User: The target is a jacalin-type lectin domain from Tachysurus. Where does this 80-residue minibinder sit on it?

Target: MTSIREVGGTGGKPFNFNGIETGTLLKRIQVWEGDSQIKAVMVWLTDDRSEQFGVMAGSQREFTFEKDEIFTSLSLWPDEDGTHLGAIKFTTNVGNQFYASMKSGTLQAEVKVDVATGKCIGIQGRSGAAINSFGFIMVKMLSA

Starting binder: QKLDEEADAAEFKALLKEYFAADEKGKEKVRKKFKKFGKKLLKKLKASGLPKDSAEYRQYSTSALIGATGNPKLLEHFKQ

Backbone model:
């Protein structure tokens, strides 16, 4: 089935963008670092559909998964008051890593997320003028 | 009406084992079983009383949609 851990607050409007109908995975992510929270994310799936959430402002960070590249670790942080996403960090099975963080203030406690199979089929969260909450939709299997 | 994630995950895993062991005609039959399973999960979720904006509701609805869609390319991502 799936595993999702949303991090942040409860404001904004819900979003879900996924590759379920097409059998596709997360291909590329761009993250926009604001002063006190993550302002936007843009994602592409392996069928080349894309969606943007939030407002593209601040510094941009980007990561593109190679074929068969999967998550090996994932952490998400709430921003200082817990109303928005503050930071994203992940590593992959080929030794790559990605880190995007708000520019100032103090992040709340790190949320270490179980990546399950490491295969991501989409994203889910809440957004408005920024990213209020965020999580990756991970493919999950029970172990034998 | 309570959701039992462990039992539902076990049923999903059993359907996956049947799917990957089957020939092409058998896979079509198992995809129909996946669709029934997904619809059952959606009914259980609807009866659960969970808030629609809750993380638990949103996670369970995503899992139910995977079953209900039954896309072969999607199912291949669950192959061990």
């Amino acid at each position: 089935m799936t595993s999702i851990r949303e991090v942040g607050g409860t404001g904004g409007k819900p979003f879900n963008f996924n590759g379920i109908e097409t059998g596709t995975l997360l291909k590329r992510i761009q993250v926009w670092e604001g002063d006190s929270q993550i302002k936007a994310v843009m994602v592409w799936l392996t069928d080349d559909r894309s969606e943007q959430f939030g407002v593209m402002a601040g510094s941009q960070r980007e990561f593109t998964f190679e074929k068969d590249e999967i998550f090996t670790s994932l952490s998400l942080w709430p921003d200082e008051d817990g109303t928005h996403l503050g930071a994203i960090k992940f590593t992959t099975n080929v030794g790559n890593q990605f880190y995007a963080s708000m520019k100032s203030g103090t992040l709340q406690a790190e949320v270490k997320v179980d990546v399950a199979t490491g295969k991501c089929i989409g994203i889910q969260g809440r957004s408005g003028a920024a990213i209020n909450s965020f999580g990756f939709i991970m493919v999950k299997m029970l172990s034998a | 009406q309570k959701l039992d994630e462990e039992a539902d995950a076990a049923e999903f895993k059993a359907l996956l084992k049947e799917y990957f062991a089957a020939d092409e005609k058998g896979k079509e039959k198992v995809r129909k079983k996946f669709k029934k399973f997904g619809k059952k999960l959606l009914k259980k979720l609807k009866a659960s009383g969970l808030p629609k904006d809750s993380a638990e509701y949103r996670q369970y609805s995503t899992s139910a949609l995977i079953g209900a869609t039954g896309n072969p390319k999607l199912l291949e991502h669950f192959k061990q």

Model: The site spans the target's N-terminal stretch from Met1 to Glu6, a short helix around Ile20, neighbouring strands bearing Gln124 and Val139, and the C-terminal tail. All structures and outcomes here are computed, not measured.

User: Quick sanity check on p.Arg58Gln: gain, loss, or wash?

Model: A predicted loss. Arg58, in binder helix 3, forms a salt bridge with target Glu6 and hydrogen bonds to the Phe15 and Gly125 backbone. Glutamine only touches and hydrogen bonds to Gln124. Losing the charge and reach probably outweighs any relief from repulsion by target Arg126.

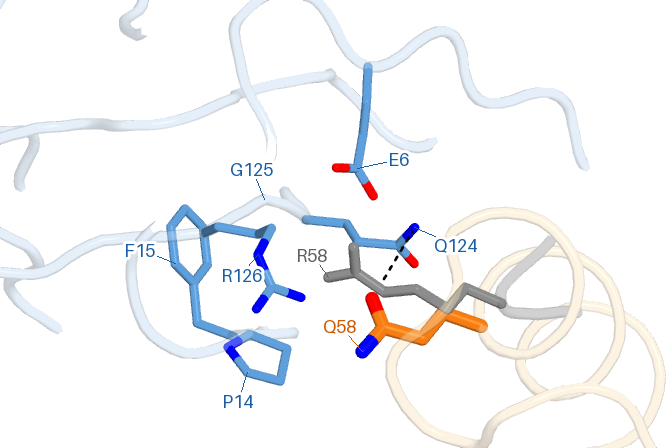
Position 58 with p.Arg58Gln near Glu6, Gln124 and Arg126, showing the old side chain in gray, the new in orange and target residues in blue. In every panel, a dashed line is a polar contact in that particular model; some don't hold up in repeat predictions, and the text doesn't count them.

User: Say what p.Phe78Met does to the interaction with the target.

Model: Nothing notable; the predicted interaction holds. Phe78, in helix 4, rests against target Met1, Val139 and Met141. Methionine keeps the latter two, so a long, flexible hydrophobic chain seems an adequate substitute. The starting binder remains the best design so far.

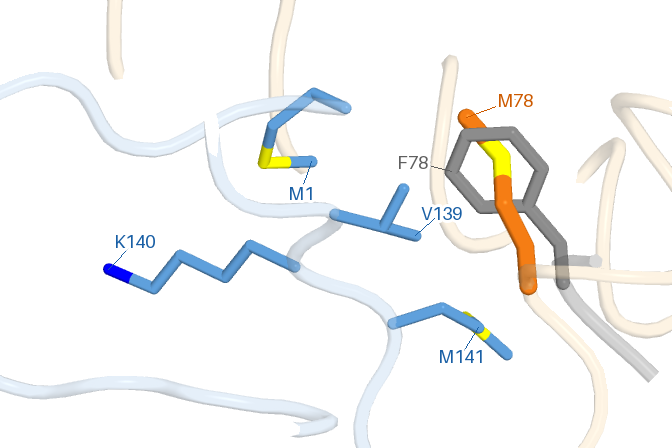
The p.Phe78Met mutation beside target Met1, Val139 and Met141.

User: What's the verdict on p.Leu74Phe?

Model: Unfavourable, with weaker predicted binding. Leu74, in helix 4, touches target Ile20. Phenylalanine also reaches Gly23 and Ile121, but binder Lys73 loses contact with Gly23. The ring may crowd a space that suits leucine.

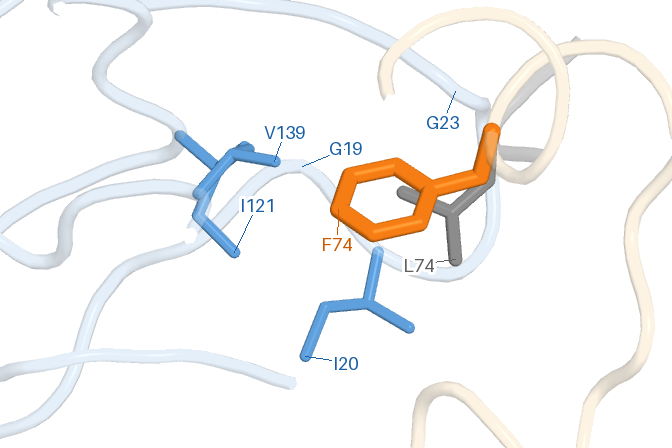
The p.Leu74Phe mutation near target Ile20, Gly23 and Ile121.

User: How would p.Ala10Asn change the interaction with the target?

Model: It likely wouldn't change it. Neither residue at this helix 1 position makes lasting contact with the target. Binder Arg58 loses its hydrogen bond to the target's Phe15 backbone, apparently at little cost.

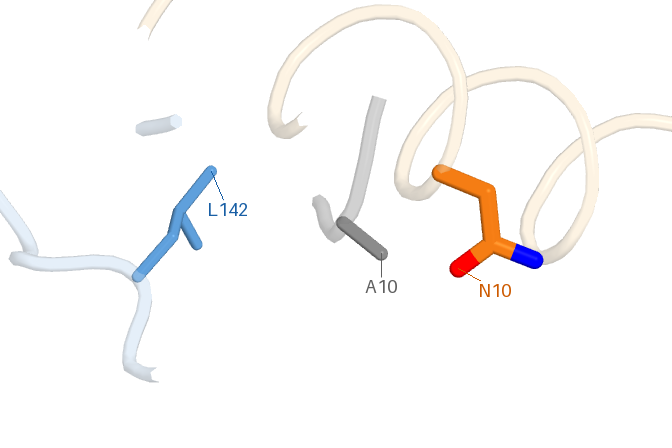
The p.Ala10Asn mutation with target Leu142.

User: Is p.His77Lys a gain, a loss, or a wash?

Model: A wash, as modelled. His77, in helix 4, hydrogen bonds to the target's Gly23 backbone and leans on Leu25. Lysine gives up that bond but touches Thr24 and Leu25, perhaps compensating, and keeps the main-chain bond to Lys119. Binder Arg58 again lets go of Phe15.

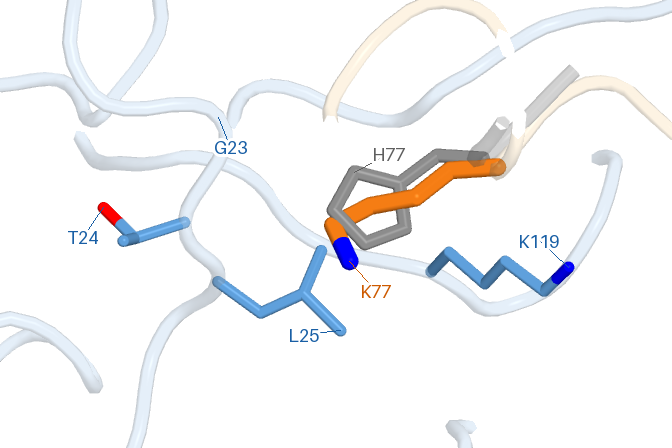
The p.His77Lys mutation among target Gly23, Thr24, Leu25 and Lys119.

User: Say what p.Phe12Leu does to the interaction.

Model: The computed interaction holds. Leucine covers target Met1 from helix 1, as phenylalanine does, suggesting the ring is dispensable. Elsewhere, binder Leu16 meets Met1, Thr62 meets Thr2, and Asp53 forms a salt bridge with Arg126, while binder Ser63 loses a hydrogen bond to Thr2.

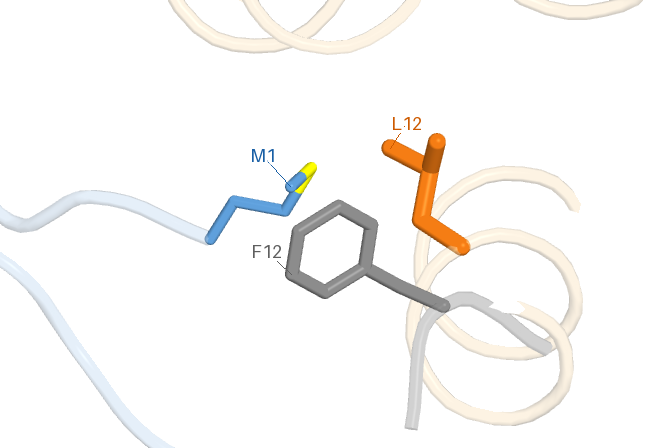
The p.Phe12Leu mutation beside target Met1.

User: What's the verdict on p.Phe78Asn?

Model: Strongly unfavourable, with much weaker predicted binding. The variant has no reliable bound arrangement, so its contacts can't be described. A short polar amide is presumably a poor match for the greasy patch of target Met1, Val139 and Met141 that phenylalanine covers.

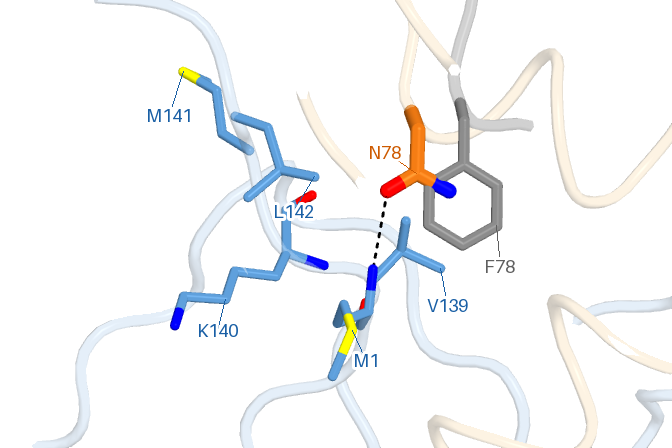
The p.Phe78Asn mutation with target Met1, Val139 and Met141.

User: How would p.Phe78Ile change the interaction?

Model: It would weaken it, the predictions say. Isoleucine retains only target Val139, losing Met1 and Met141. Binder Gln80 also leaves Met141, and Arg58 loses its bond to Phe15. Since methionine is tolerated, this position seems to need reach as well as hydrophobicity.

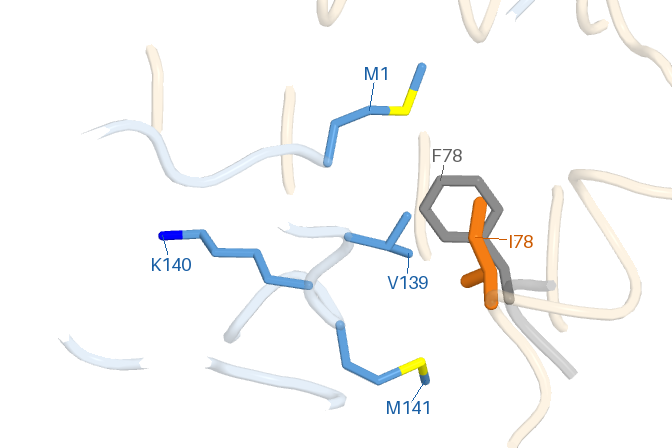
The p.Phe78Ile mutation near target Met1, Val139 and Met141.

User: Quick check on p.Thr69Val: gain, loss, or wash?

Model: A predicted gain. Thr69, in helix 3, lies against target Ile20; valine keeps that contact and adds Glu21. Replacing a hydroxyl with a methyl preserves the shape and probably suits the nonpolar Ile20 surface better. This variant becomes the best design so far.

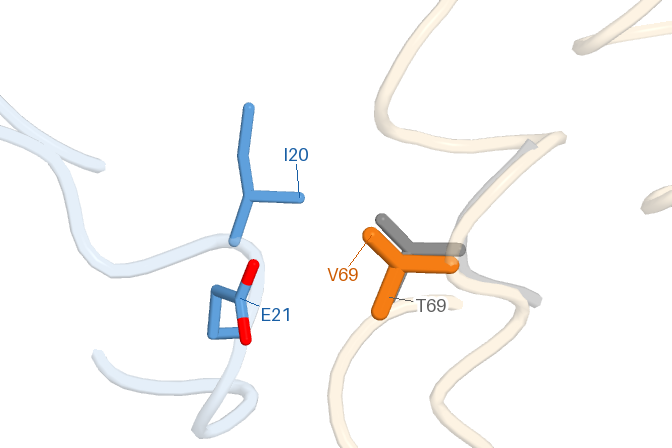
The p.Thr69Val mutation beside target Ile20 and Glu21.

User: Say what p.Ala55Leu does to that design's interaction.

Model: Nothing notable is predicted. Ala55, in helix 3, only grazes target Glu6 and Gln124. Leucine settles against Glu6, while binder Thr62 loses contact with target Ile137. Hydrophobic bulk probably offers little beside a charged residue, and the mutation isn't kept.

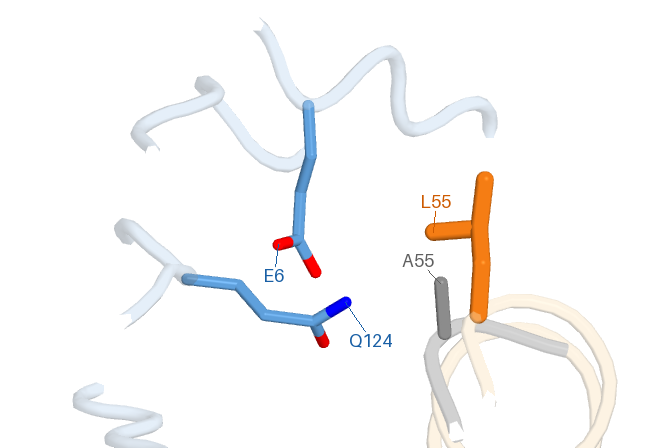
The p.Ala55Leu mutation near target Glu6 and Gln124.

User: What's the verdict on p.Asp8Asn?

Model: Neutral, with predicted binding unchanged. Asp8, in helix 1, just brushes target Met1, and asparagine makes no persistent contact. The charge seems unimportant at this fringe position.

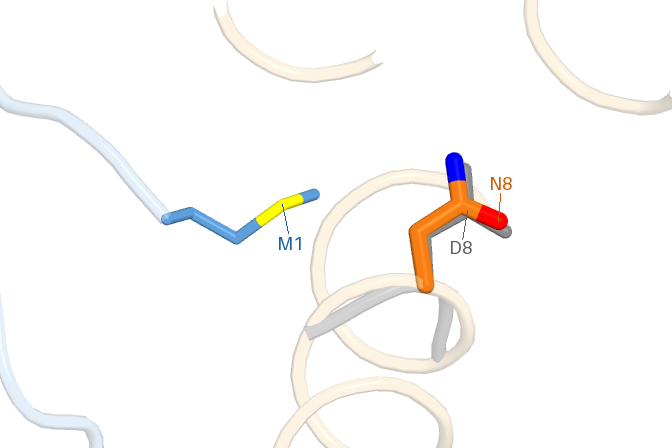
The p.Asp8Asn mutation with target Met1.

User: How would p.Phe12Met change the interaction?

Model: It likely wouldn't change it. Phe12 now touches target Met1 and Leu142, and methionine keeps only Met1. Binder Thr62 gains Thr2, while Ala9, Arg58 and Gln59 lose contact with target Leu142, Pro14 and Ile4, respectively. As with leucine, covering Met1 may be enough.

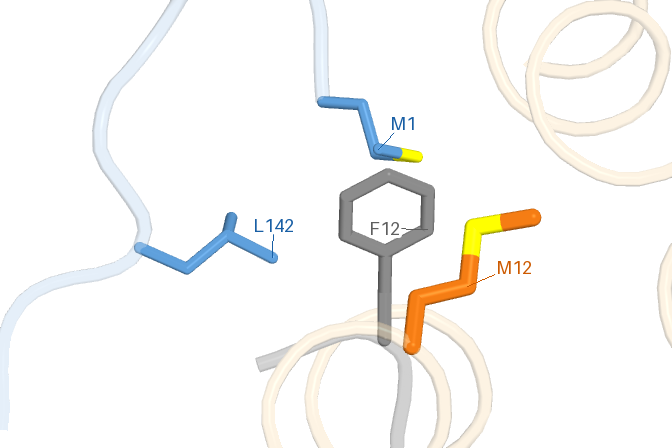
The p.Phe12Met mutation beside target Met1 and Leu142.

User: Gain, loss, or wash for p.Gln59Asn?

Model: A gain, as computed. Gln59, in helix 3, touches target Ile4. Asparagine keeps that contact and hydrogen bonds to the Ile4 backbone and to Gln124, so the shorter amide seems better placed.

Binder Thr62 also gains contact with Ile4 and a hydrogen bond to Gln124, and Lys13 bonds to the target's Ser143 backbone. Arg58 loses its Gln124 contact and Gly125 bond. The mutation joins Val69 in the best design so far.

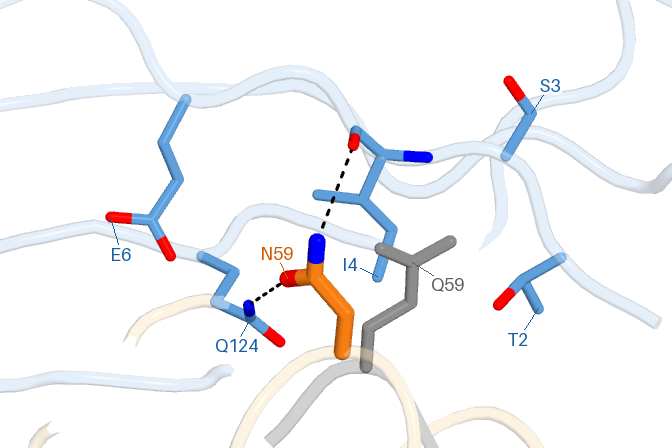
The p.Gln59Asn mutation near target Ile4 and Gln124.

User: Say what p.Ser63Asn does to the interaction.

Model: It is predicted to tighten it. Ser63, in helix 3, touches target Met1 and hydrogen bonds to Thr2's backbone and side chain. Asparagine keeps all this and also nestles against Thr2, probably filling the space better, although binder Leu41 loses contact with Met1. This mutation is carried forward too.

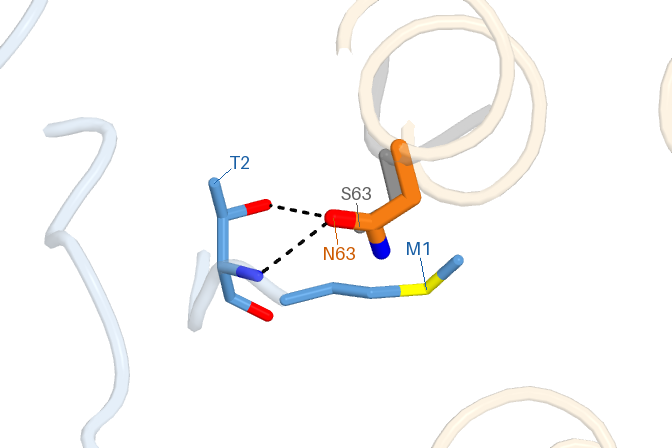
The p.Ser63Asn mutation beside target Met1 and Thr2.

User: What's the verdict on p.Asn63Arg?

Model: Unfavourable; modelled binding is weaker. Arginine still touches target Met1 and hydrogen bonds to Thr2, but loses the snug fit against Thr2 and the bond to its backbone. Serine and asparagine both make that bond, suggesting arginine is too long. Asn63 stays.

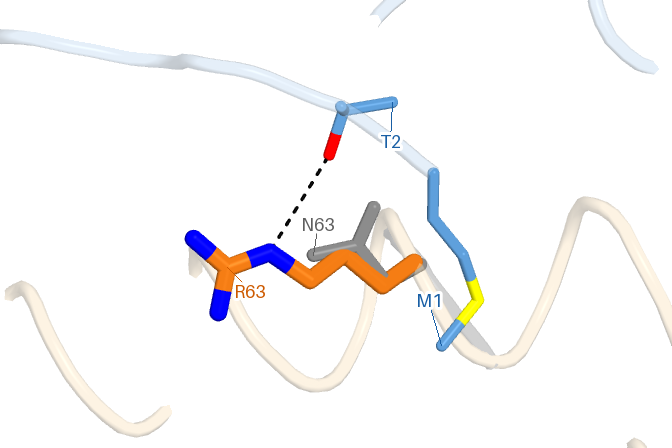
The p.Asn63Arg mutation beside target Met1 and Thr2.

User: How would p.Lys73Asp change the interaction?

Model: It likely wouldn't change it. Lys73, in helix 4, rests against target Gly23, which aspartate scarcely reaches. Neither that contact nor the sign of the charge appears to matter much, and lysine stays.

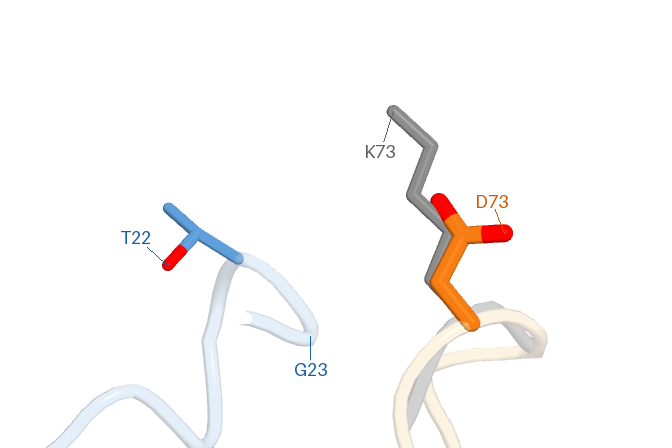
The p.Lys73Asp mutation near target Thr22 and Gly23.

User: Which design is best overall?

Model: The one combining p.Gln59Asn, p.Ser63Asn and p.Thr69Val, all in helix 3. It is predicted to bind far better than the starting binder, with a confidently modelled interface.

Final binder: QKLDEEADAAEFKALLKEYFAADEKGKEKVRKKFKKFGKKLLKKLKASGLPKDSAEYRNYSTNALIGAVGNPKLLEHFKQ

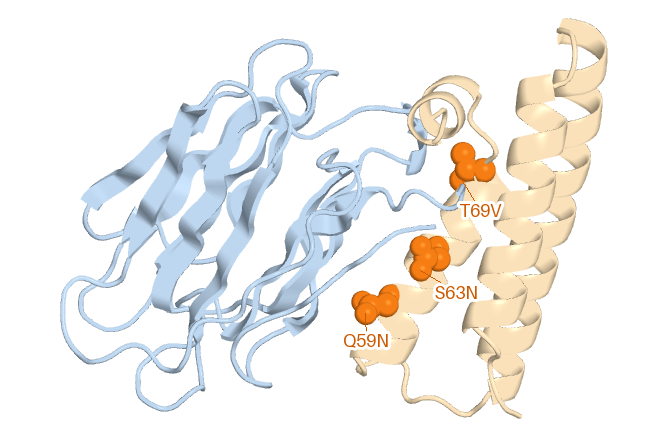
The whole final complex, with the target pale blue, the binder pale orange and side chains that differ from the start as orange spheres.

User: So what does this target want from a binder?

Model: The predictions favor compact polar side chains along the target's N-terminal stretch: binder Asn59 by Ile4 and Gln124, and Asn63 against Met1 and Thr2. They also favor Arg58 paired with target Glu6.

Elsewhere they favor well-fitted hydrophobic residues: binder Val69 and Leu74 against target Ile20, and phenylalanine or methionine at 78 over the Val139 patch. Position 12 accepts phenylalanine, leucine or methionine against Met1, while 8, 10, 55, 73 and 77 each tolerate the substitution tried.

They argue against glutamine at 58, arginine at 63, phenylalanine at 74, and isoleucine or especially asparagine at 78.